# Nanobody mutations against a Kitasatospora putative restriction endonuclease domain-containing protein

The target was a putative restriction endonuclease domain-containing protein from Kitasatospora, possibly just one domain of it. The binder was a nanobody (VHH).

Target sequence: MWSKWMNAPARGWTGEEIGDTEFPFSWELVDGLVTPVPLHDWWHDRVRDSLNAAVRPQAVEPVSVIGPTTLVFDPCNWVRPDMVVYDASGLDVRTTVTLPLRSVLLTVEVVVPATRSTDRFRKPAQYAGGGVPSYWRVERGDDDVPVVHEFRLDPEQGVHLPVAVHEGSLRTELPFPVEIDLKRLVRR

Starting nanobody: QVQLAESGGGLVQAGGSLRLSCAASGRTENIRVMGWFRQAPGKERDFVAGILVLLGATYYADSVKGRFTITRDNYKNTLYLQMDSLKPEDTAVYYCKGLTLTDGGYSTYDVWGQGTLVTVSS

The predicted pose of the binder on its target:
């Protein structure tokens, strides 16, 4: 594992070349470089899990929610969003290894200090380049209540543009009608 | 590959209506966004209306809001543009555009139709 992490060829590794290599950390592939996912704190994990639990019951078949999970953008760029909303039509759980990008409706990132630049800049650009129609960036608010920054792929410019900032509650119609009391995603 | 074919253009009097169609064929499951653009003589190609395929969200240029309606038939893989209250300044070649995933699913590219002429007489 160390040689694949430390000794990438000039062209970088492909995910296929990494194969089933086990690392002692979660990772992404960034331009062929095995990149560790930063250690997450309790706030991140609580918000990620609570958000999934709040969104999942509101999804209507064939729309489903999963995460964290791996999305492949190209052989050298594998991304692991905190949550993905996808259209499960035509997917067979027996044969599907990774979610195909064409089925993804929404990607969600819960920001920590170590990933702030990535989640604000690189990932929205990457998601737009892959045609992902919607993106949520979830940031820690002043009272630990998450703030959701909603973005949507703009058909004119082909980039994710801001739609809304949700404080206290999230209410949106896409990818499906979703209503969440953001204050409840943190503690009681 | 994805191919797009427009139809429905023609001559119409000001205040009239016209409906454009864009039939998509090939790997249509790869289409993420569809839209209409238009190019008047001597001008650049301008955005008219667009739709996010999976989400169904629609977008309109300010110049056509309230007069044009974009819809998509998911079963026929056909995009429509209903144009009402047409004005002479709507005269242009109208192009269908698709933002499409590559067959590998890794990136997107644009696919354009050949265009259909709409002429609005006063």
């Amino acid at each position: 594992m160390w040689s694949k992490w430390m000794n990438a060829p000039a062209r970088g590794w492909t995910g296929e070349e990494i194969g089933d290599t086990e690392f002692p950390f979660s990772w992404e592939l960034v331009d062929g470089l095995v990149t560790p996912v930063p250690l997450h704190d309790w706030w991140h994990d609580r918000v990620r899990d609570s958000l999934n639990a709040a969104v999942r019951p509101q999804a209507v078949e064939p729309v489903s929610v999963i995460g964290p999970t791996t999305l492949v953008f190209d052989p050298c760029n594998w991304v692991r969003p905190d949550m993905v909303v996808y259209d499960a039509s035509g997917l067979d759980v027996r044969t599907t290894v990774t979610l195909p990008l064409r089925s993804v409706l929404l990607t969600v990132e819960v920001v920590v200090p170590a990933t702030r630049s990535t989640d604000r800049f690189r990932k929205p650009a990457q998601y737009a380049g892959g045609g992902v129609p919607s993106y949520w960036r979830v940031e820690r608010g002043d009272d630990d209540v998450p703030v959701v920054h909603e973005f949507r792929l703009d058909p004119e410019q082909g980039v994710h543009l801001p739609v809304a900032v949700h404080e206290g509650s999230l209410r949106t119609e896409l990818p499906f009608p979703v209503e969440i009391d953001l204050k409840r995603l943190v503690r009681r | 590959q994805v191919q797009l074919a427009e139809s429905g253009g023609g001559l119409v009097q000001a205040g009239g209506s016209l409906r454009l169609s864009c039939a998509a064929s090939g790997r249509t499951e790869n289409i993420r966004v569809m839209g209409w653009f238009r190019q008047a003589p001597g001008k650049e190609r301008d955005f008219v209306a667009g739709i996010l395929v999976l989400l169904g969200a629609t977008y309109y240029a300010d110049s056509v809001k309230g007069r044009f309606t974009i819809t998509r038939d998911n079963y026929k893989n056909t995009l429509y543009l209903q144009m009402d209250s047409l004005k002479p300044e709507d005269t242009a070649v109208y192009y269908c555009k698709g933002l499409t995933l590559t067959d590998g699913g890794y990136s997107t590219y644009d696919v354009w139709g050949q265009g259909t002429l709409v002429t609005v007489s006063s």

The target site took in the stretch from V72 to N77, residues L101 to L105, a glycine-rich segment from A128 to S134, residues R152 to E156, and the loop pair L174 and P175. Numbering runs sequentially along each chain and follows no antibody scheme. All structures and binding effects described here were computed, not measured.

Every mutation was made in the nanobody, and each mutant was built on the best design so far and compared with it.

## CDR2, with neighbouring CDR3

Y to R at position 59, in CDR2, had a large positive predicted effect. The tyrosine had rested against target P155. Arginine kept that contact and formed salt bridges with the acidic residues on either side, D154 and E156. This charge pairing probably accounted for the gain, and R59 was carried forward.

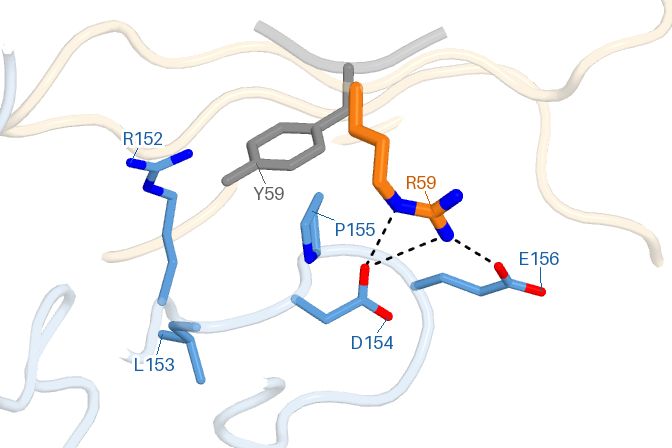
Y to R at position 59, with the old side chain in gray, the new one in orange and target residues R152 to E156 in blue. In every panel, a dashed line is a polar contact in that particular model; the description keeps to bonds found in a majority of the models.

L to M at position 52 in CDR2, combined with G to N at position 105 in CDR3, scored far below the best design so far. Binder L52 had lain against target R152 and L153, while G105 had only grazed target V72 and L101. The mutant could not be placed reliably on the target, so its contacts offered no explanation, and neither mutation could be singled out.

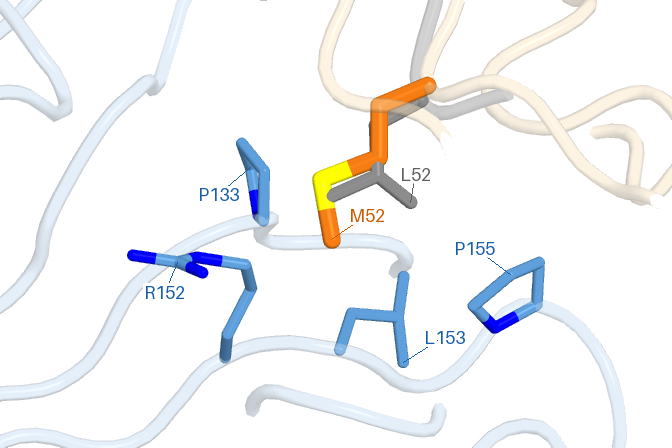
L to M at position 52, laid onto the earlier design's pose, with target P133, R152, L153 and P155.

With L to F at position 54, in CDR2, the nanobody was predicted to bind worse. Leucine had touched target L105, and phenylalanine reached D87 as well. An aromatic ring is a poor partner for a carboxylate, which may be why the extra contact did not help. L54 stayed.

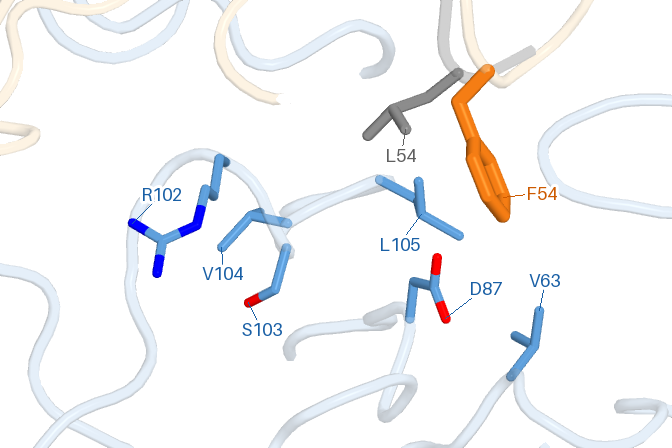
L to F at position 54, with target residues including D87 and L105.

L to D at position 55, also in CDR2, had a negative predicted effect. Leucine had covered a nonpolar patch made of target L105, P133, L174 and P175, and aspartate traded this for a salt bridge with target R152. Binder L52 shifted from target R152 to P133, and binder R32 gained hydrogen bonds to the target backbone at L101 and V104. The new polar contacts apparently did not repay the lost hydrophobic burial, and the mutation was dropped.

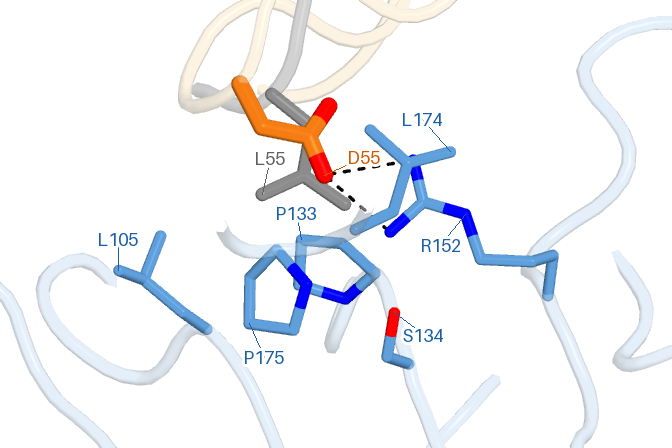
L to D at position 55, with target L105, P133, R152, L174 and P175.

A mutant pairing L to I at position 55 with S to R at position 107, in CDR3, scored above the best design so far. Isoleucine held on to target P133, L174 and P175 but gave up L105, and binder L52 picked up a contact with target P133. Where serine had only brushed target F73 and G129, arginine made a backbone-to-backbone hydrogen bond with F73 and a salt bridge with D74. This mutant alone could not divide the credit. Both mutations were carried forward.

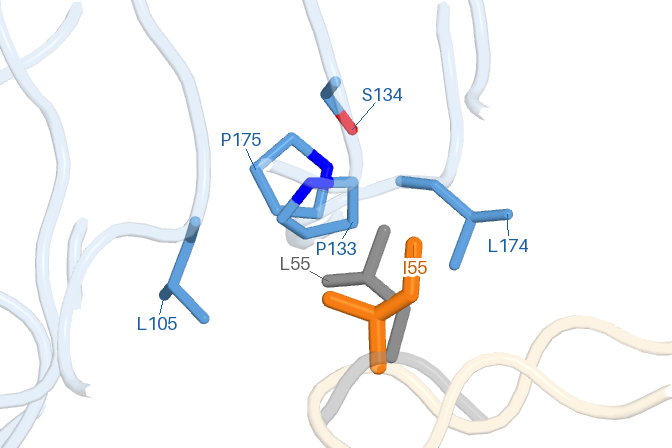
L to I at position 55, with target L105, P133, L174 and P175.

## CDR1 beside target R102

N to Y at position 30 had an essentially neutral predicted effect. Asparagine had been in marginal contact with target R102, and tyrosine settled against it more fully. Extra contact there seemed to be worth little, and N30 was retained.

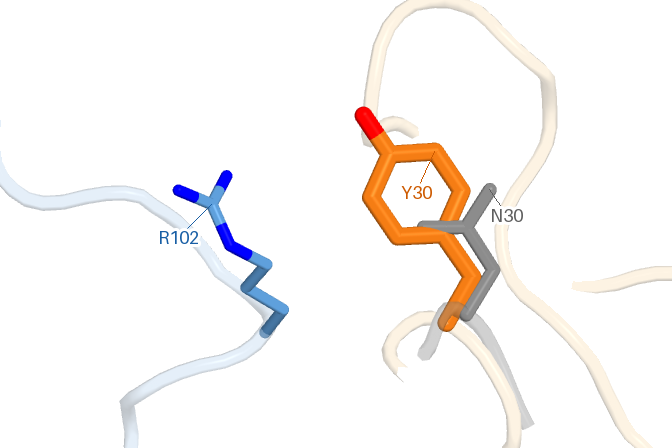
N to Y at position 30, with target R102.

## CDR2 around target P155

R to L at position 59 was predicted to make binding far worse. Leucine still met target P155 but could not form the salt bridges with D154 and E156, which suggested that nonpolar contact with the proline was no substitute for charge.

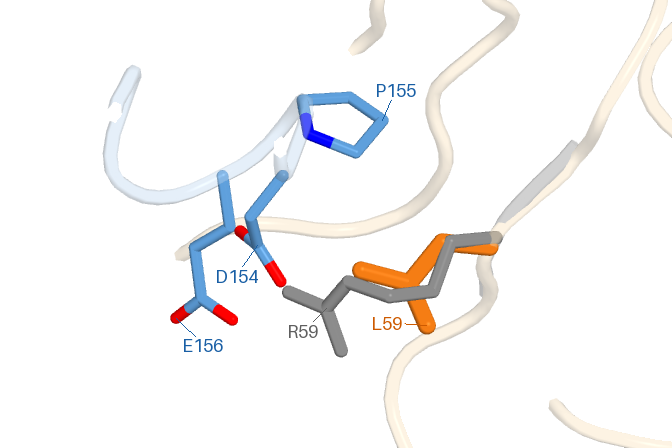
R to L at position 59, with target D154, P155 and E156.

R to Y at position 59, a return to the starting residue, scored far below the best design so far. Tyrosine lay against target R152 and P155 and hydrogen-bonded to the backbone of L153. Those contacts did not appear to make up for the missing salt bridges, so R59 remained.

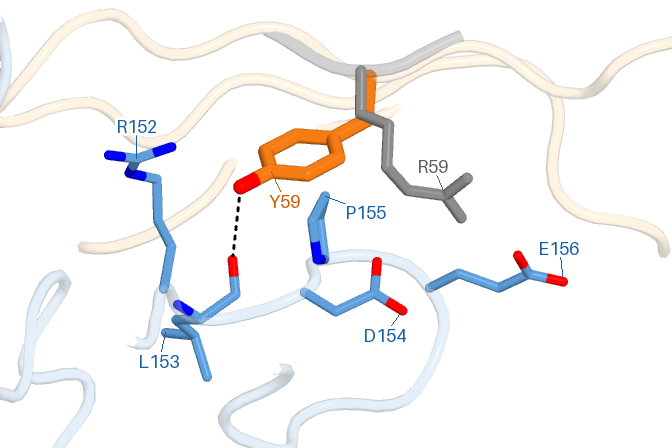
R to Y at position 59, with target R152 to E156.

## CDR3 at the target helix and CDR2 at the nonpolar patch

For L to R at position 101, in CDR3, the predicted effect was strongly negative. The binder's leucine had nestled against the target's L101, R102 and G130. Arginine kept L101 and G130 but lost R102, plausibly because the two positive side chains repelled each other. The leucine was kept.

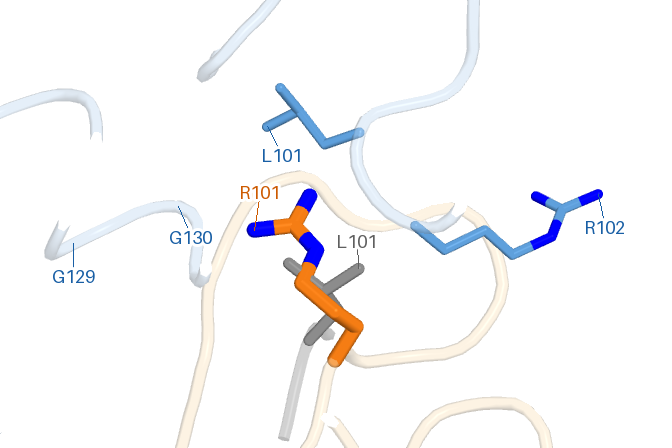
L to R at binder position 101, with target L101, R102, G129 and G130.

After I to V at position 55, the nanobody was predicted to bind worse. The shorter side chain still touched target P133 and L174 but no longer reached P175. Binder V33 gained a contact with target L153, as did binder A57 with target L174, but the thinner coverage of the nonpolar patch probably mattered more. I55 stayed.

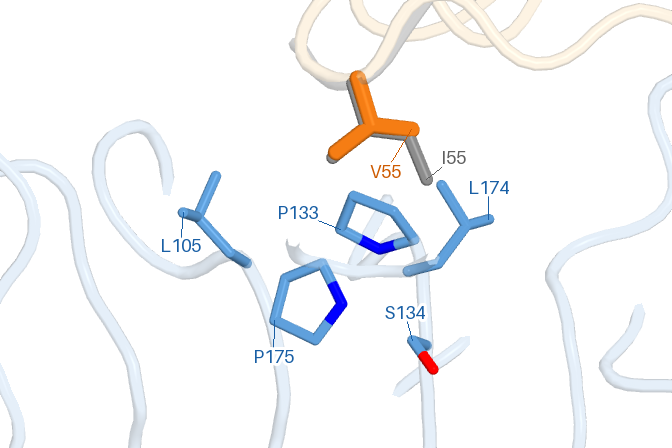
I to V at position 55, with target residues including P133, L174 and P175.

## Along CDR3, with CDR1

G to S at position 104 scored above the best design so far. Neither residue made a lasting contact with the target, so the contacts did not explain the gain. Serine is less flexible than glycine and might have steadied the loop, though this was only a guess. S104 was carried forward.

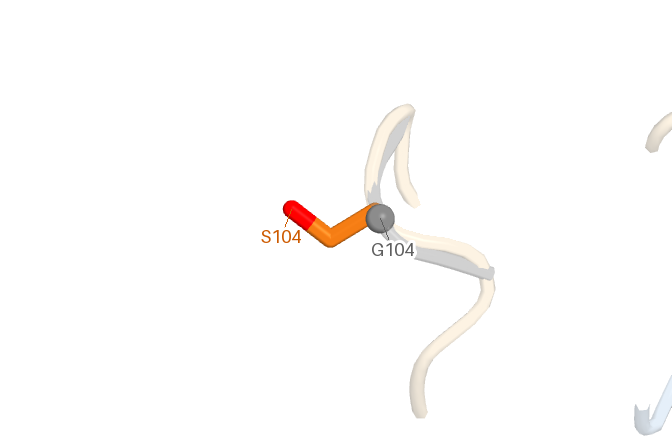
G to S at position 104, with no target residue near enough to be drawn.

R to S at position 107, restoring the starting residue, had a negative predicted effect. The salt bridge with target D74 and the backbone hydrogen bond with F73 disappeared, leaving only glancing contact with F73 and G129. Because I55 was unchanged, this mutant showed that R107 contributed in its own right, and the arginine was retained.

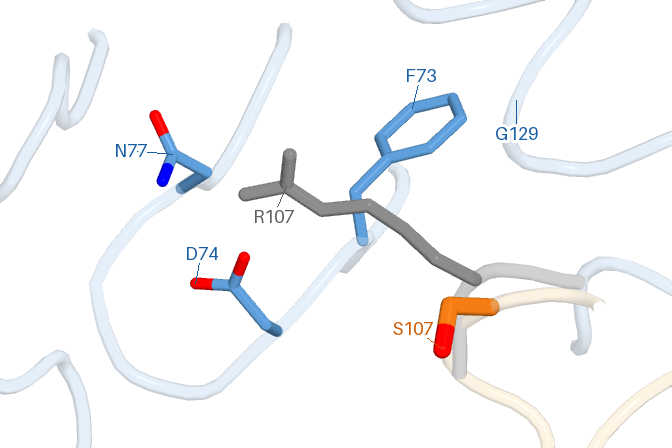
R to S at position 107, with target F73, D74, N77 and G129.

The mutant with G to D at position 105 was predicted to bind far worse. Glycine had scarcely met target V72 and L101. Aspartate formed a salt bridge with target R102, but binder R107 lost its backbone hydrogen bond with target F73. The loop may have needed glycine's flexibility, or the new charge pair may have pulled it out of place. G105 stayed.

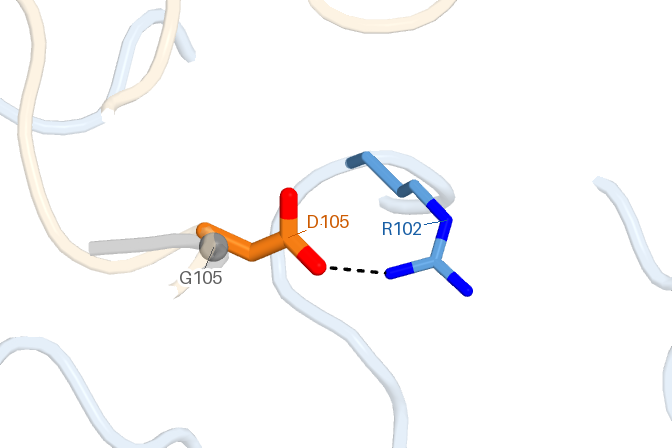
G to D at position 105, with target R102.

Together, V to L at position 33 in CDR1 and T to F at position 108 in CDR3 had a large negative predicted effect. Leucine added target L153 to valine's contact with P155. Phenylalanine lay across target G129, G130 and G131 but lacked the hydrogen bonds that threonine had made to the G129 backbone. Binder R107 also lost its hydrogen bond with target F73 and its salt bridge with D74, and binder R32 left target G131. The bulky ring may have displaced CDR3, but neither mutation was tested alone. Both were discarded.

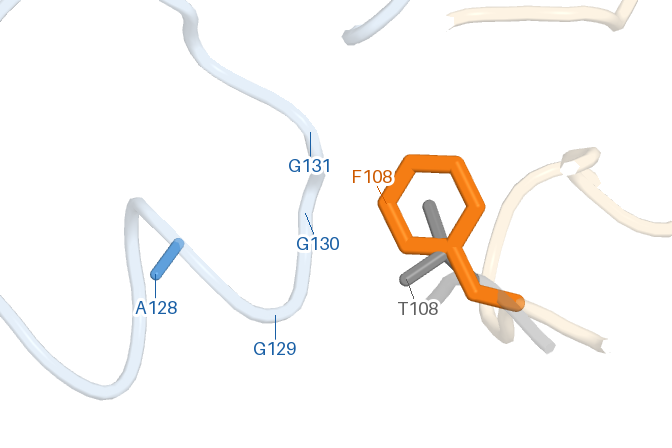
T to F at position 108, with target A128 to G131.

## CDR2 near target R152 and CDR3 near target F73

A to L at position 57, in CDR2, scored far below the best design so far. Alanine had only skimmed target R152 and L174. Leucine pressed against both, while binder L52 lost its contact with target P133. Crowding of the neighbouring residues was a plausible cause, and A57 was kept.

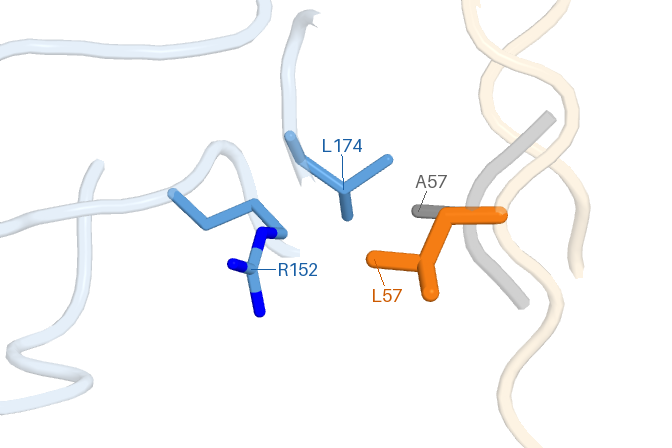
A to L at position 57, with target R152 and L174.

R to N at position 59 gave a strongly negative predicted effect. Asparagine touched target P155 and hydrogen-bonded to D154, but the salt bridges with D154 and E156 were gone. Aromatic, aliphatic and neutral polar residues had now all fallen well short of arginine, pointing to positive charge, perhaps with its long reach, as the useful property. R59 stayed.

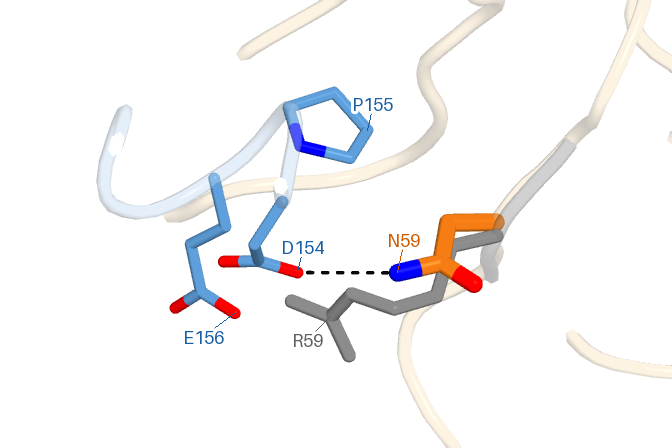
R to N at position 59, with target D154, P155 and E156.

With L to F at position 52 and R to Y at position 107, the nanobody was predicted to bind far worse. Binder L52 had sat among target P133, R152, L153 and P155, and R107 had engaged target F73, D74 and G129. No dependable model of the mutant complex emerged. Crowding at 52 and lost charge at 107 were both possible but could not be separated, and neither mutation was kept.

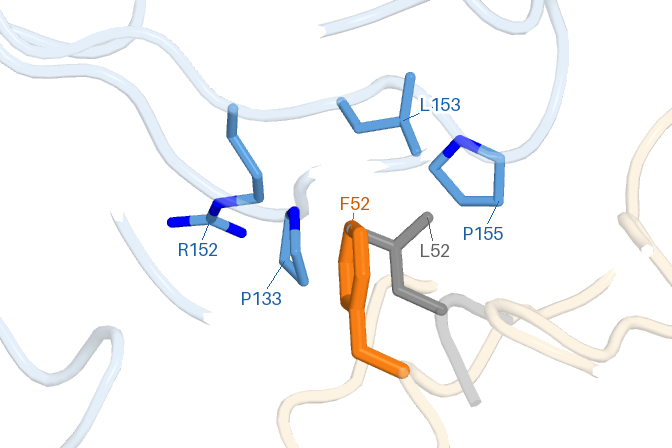
L to F at position 52, with target P133, R152, L153 and P155.

Y to S at position 106, in CDR3, scored below the best design so far. Tyrosine had spanned target V72, F73, D74 and P75. Serine reached only F73 and D74, and although it hydrogen-bonded to the F73 backbone, binder R107 lost its own bond there. The ring probably both covered this stretch and helped align the loop, and Y106 was retained.

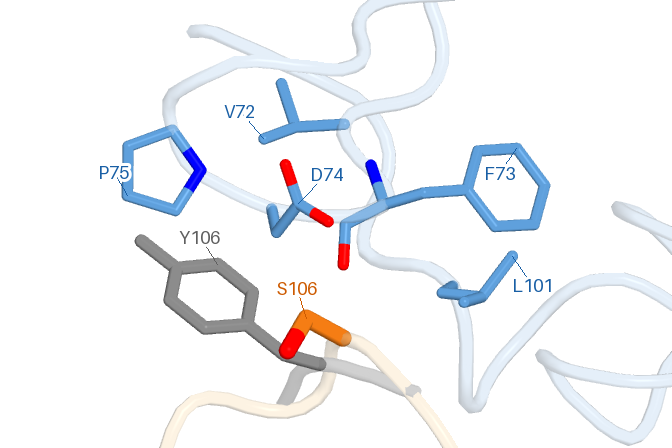
Y to S at position 106, with target V72 to P75 and L101.

## The whole interface

The best design overall carried L to I at position 55, Y to R at position 59, G to S at position 104 and S to R at position 107. It scored far above the starting nanobody, and its interface was predicted with confidence.

Final nanobody: QVQLAESGGGLVQAGGSLRLSCAASGRTENIRVMGWFRQAPGKERDFVAGILVLIGATRYADSVKGRFTITRDNYKNTLYLQMDSLKPEDTAVYYCKGLTLTDSGYRTYDVWGQGTLVTVSS

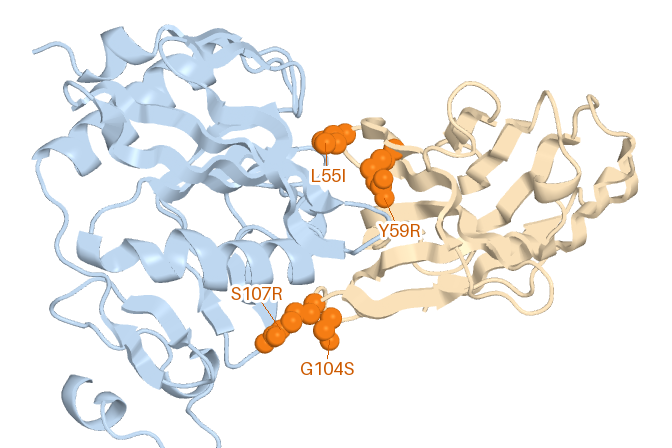
The final complex, with the target in pale blue, the nanobody in pale orange and the side chains that differ from the start as orange spheres.

The predictions favored arginine opposite the target's acidic residues: binder R59 facing target D154 and E156, and binder R107 facing target D74. They favored aliphatic side chains at the nonpolar contacts, with binder I55 on target P133, L174 and P175, binder L54 on target L105, and binder L101 against target L101 and R102. Binder L52 belonged to the same nonpolar surface of CDR2, although it was only ever replaced alongside another mutation.

In CDR3, the preferred arrangement had serine at 104, glycine at 105 and an aromatic ring at 106, with R107 and T108 hydrogen-bonded to the target backbone at F73 and G129. Binder R32, V33 and F47 completed the modelled interface, but none was tested alone.

The predictions argued against neutral residues at 59, loss of the arginine at 107, acidic ones at 55 or 105, a positive charge at 101, more bulk at 54 or 57, and smaller side chains at 55 or 106. Even a new salt bridge was disfavored when it came at the cost of the nonpolar patch or of CDR3's backbone pairing with the target.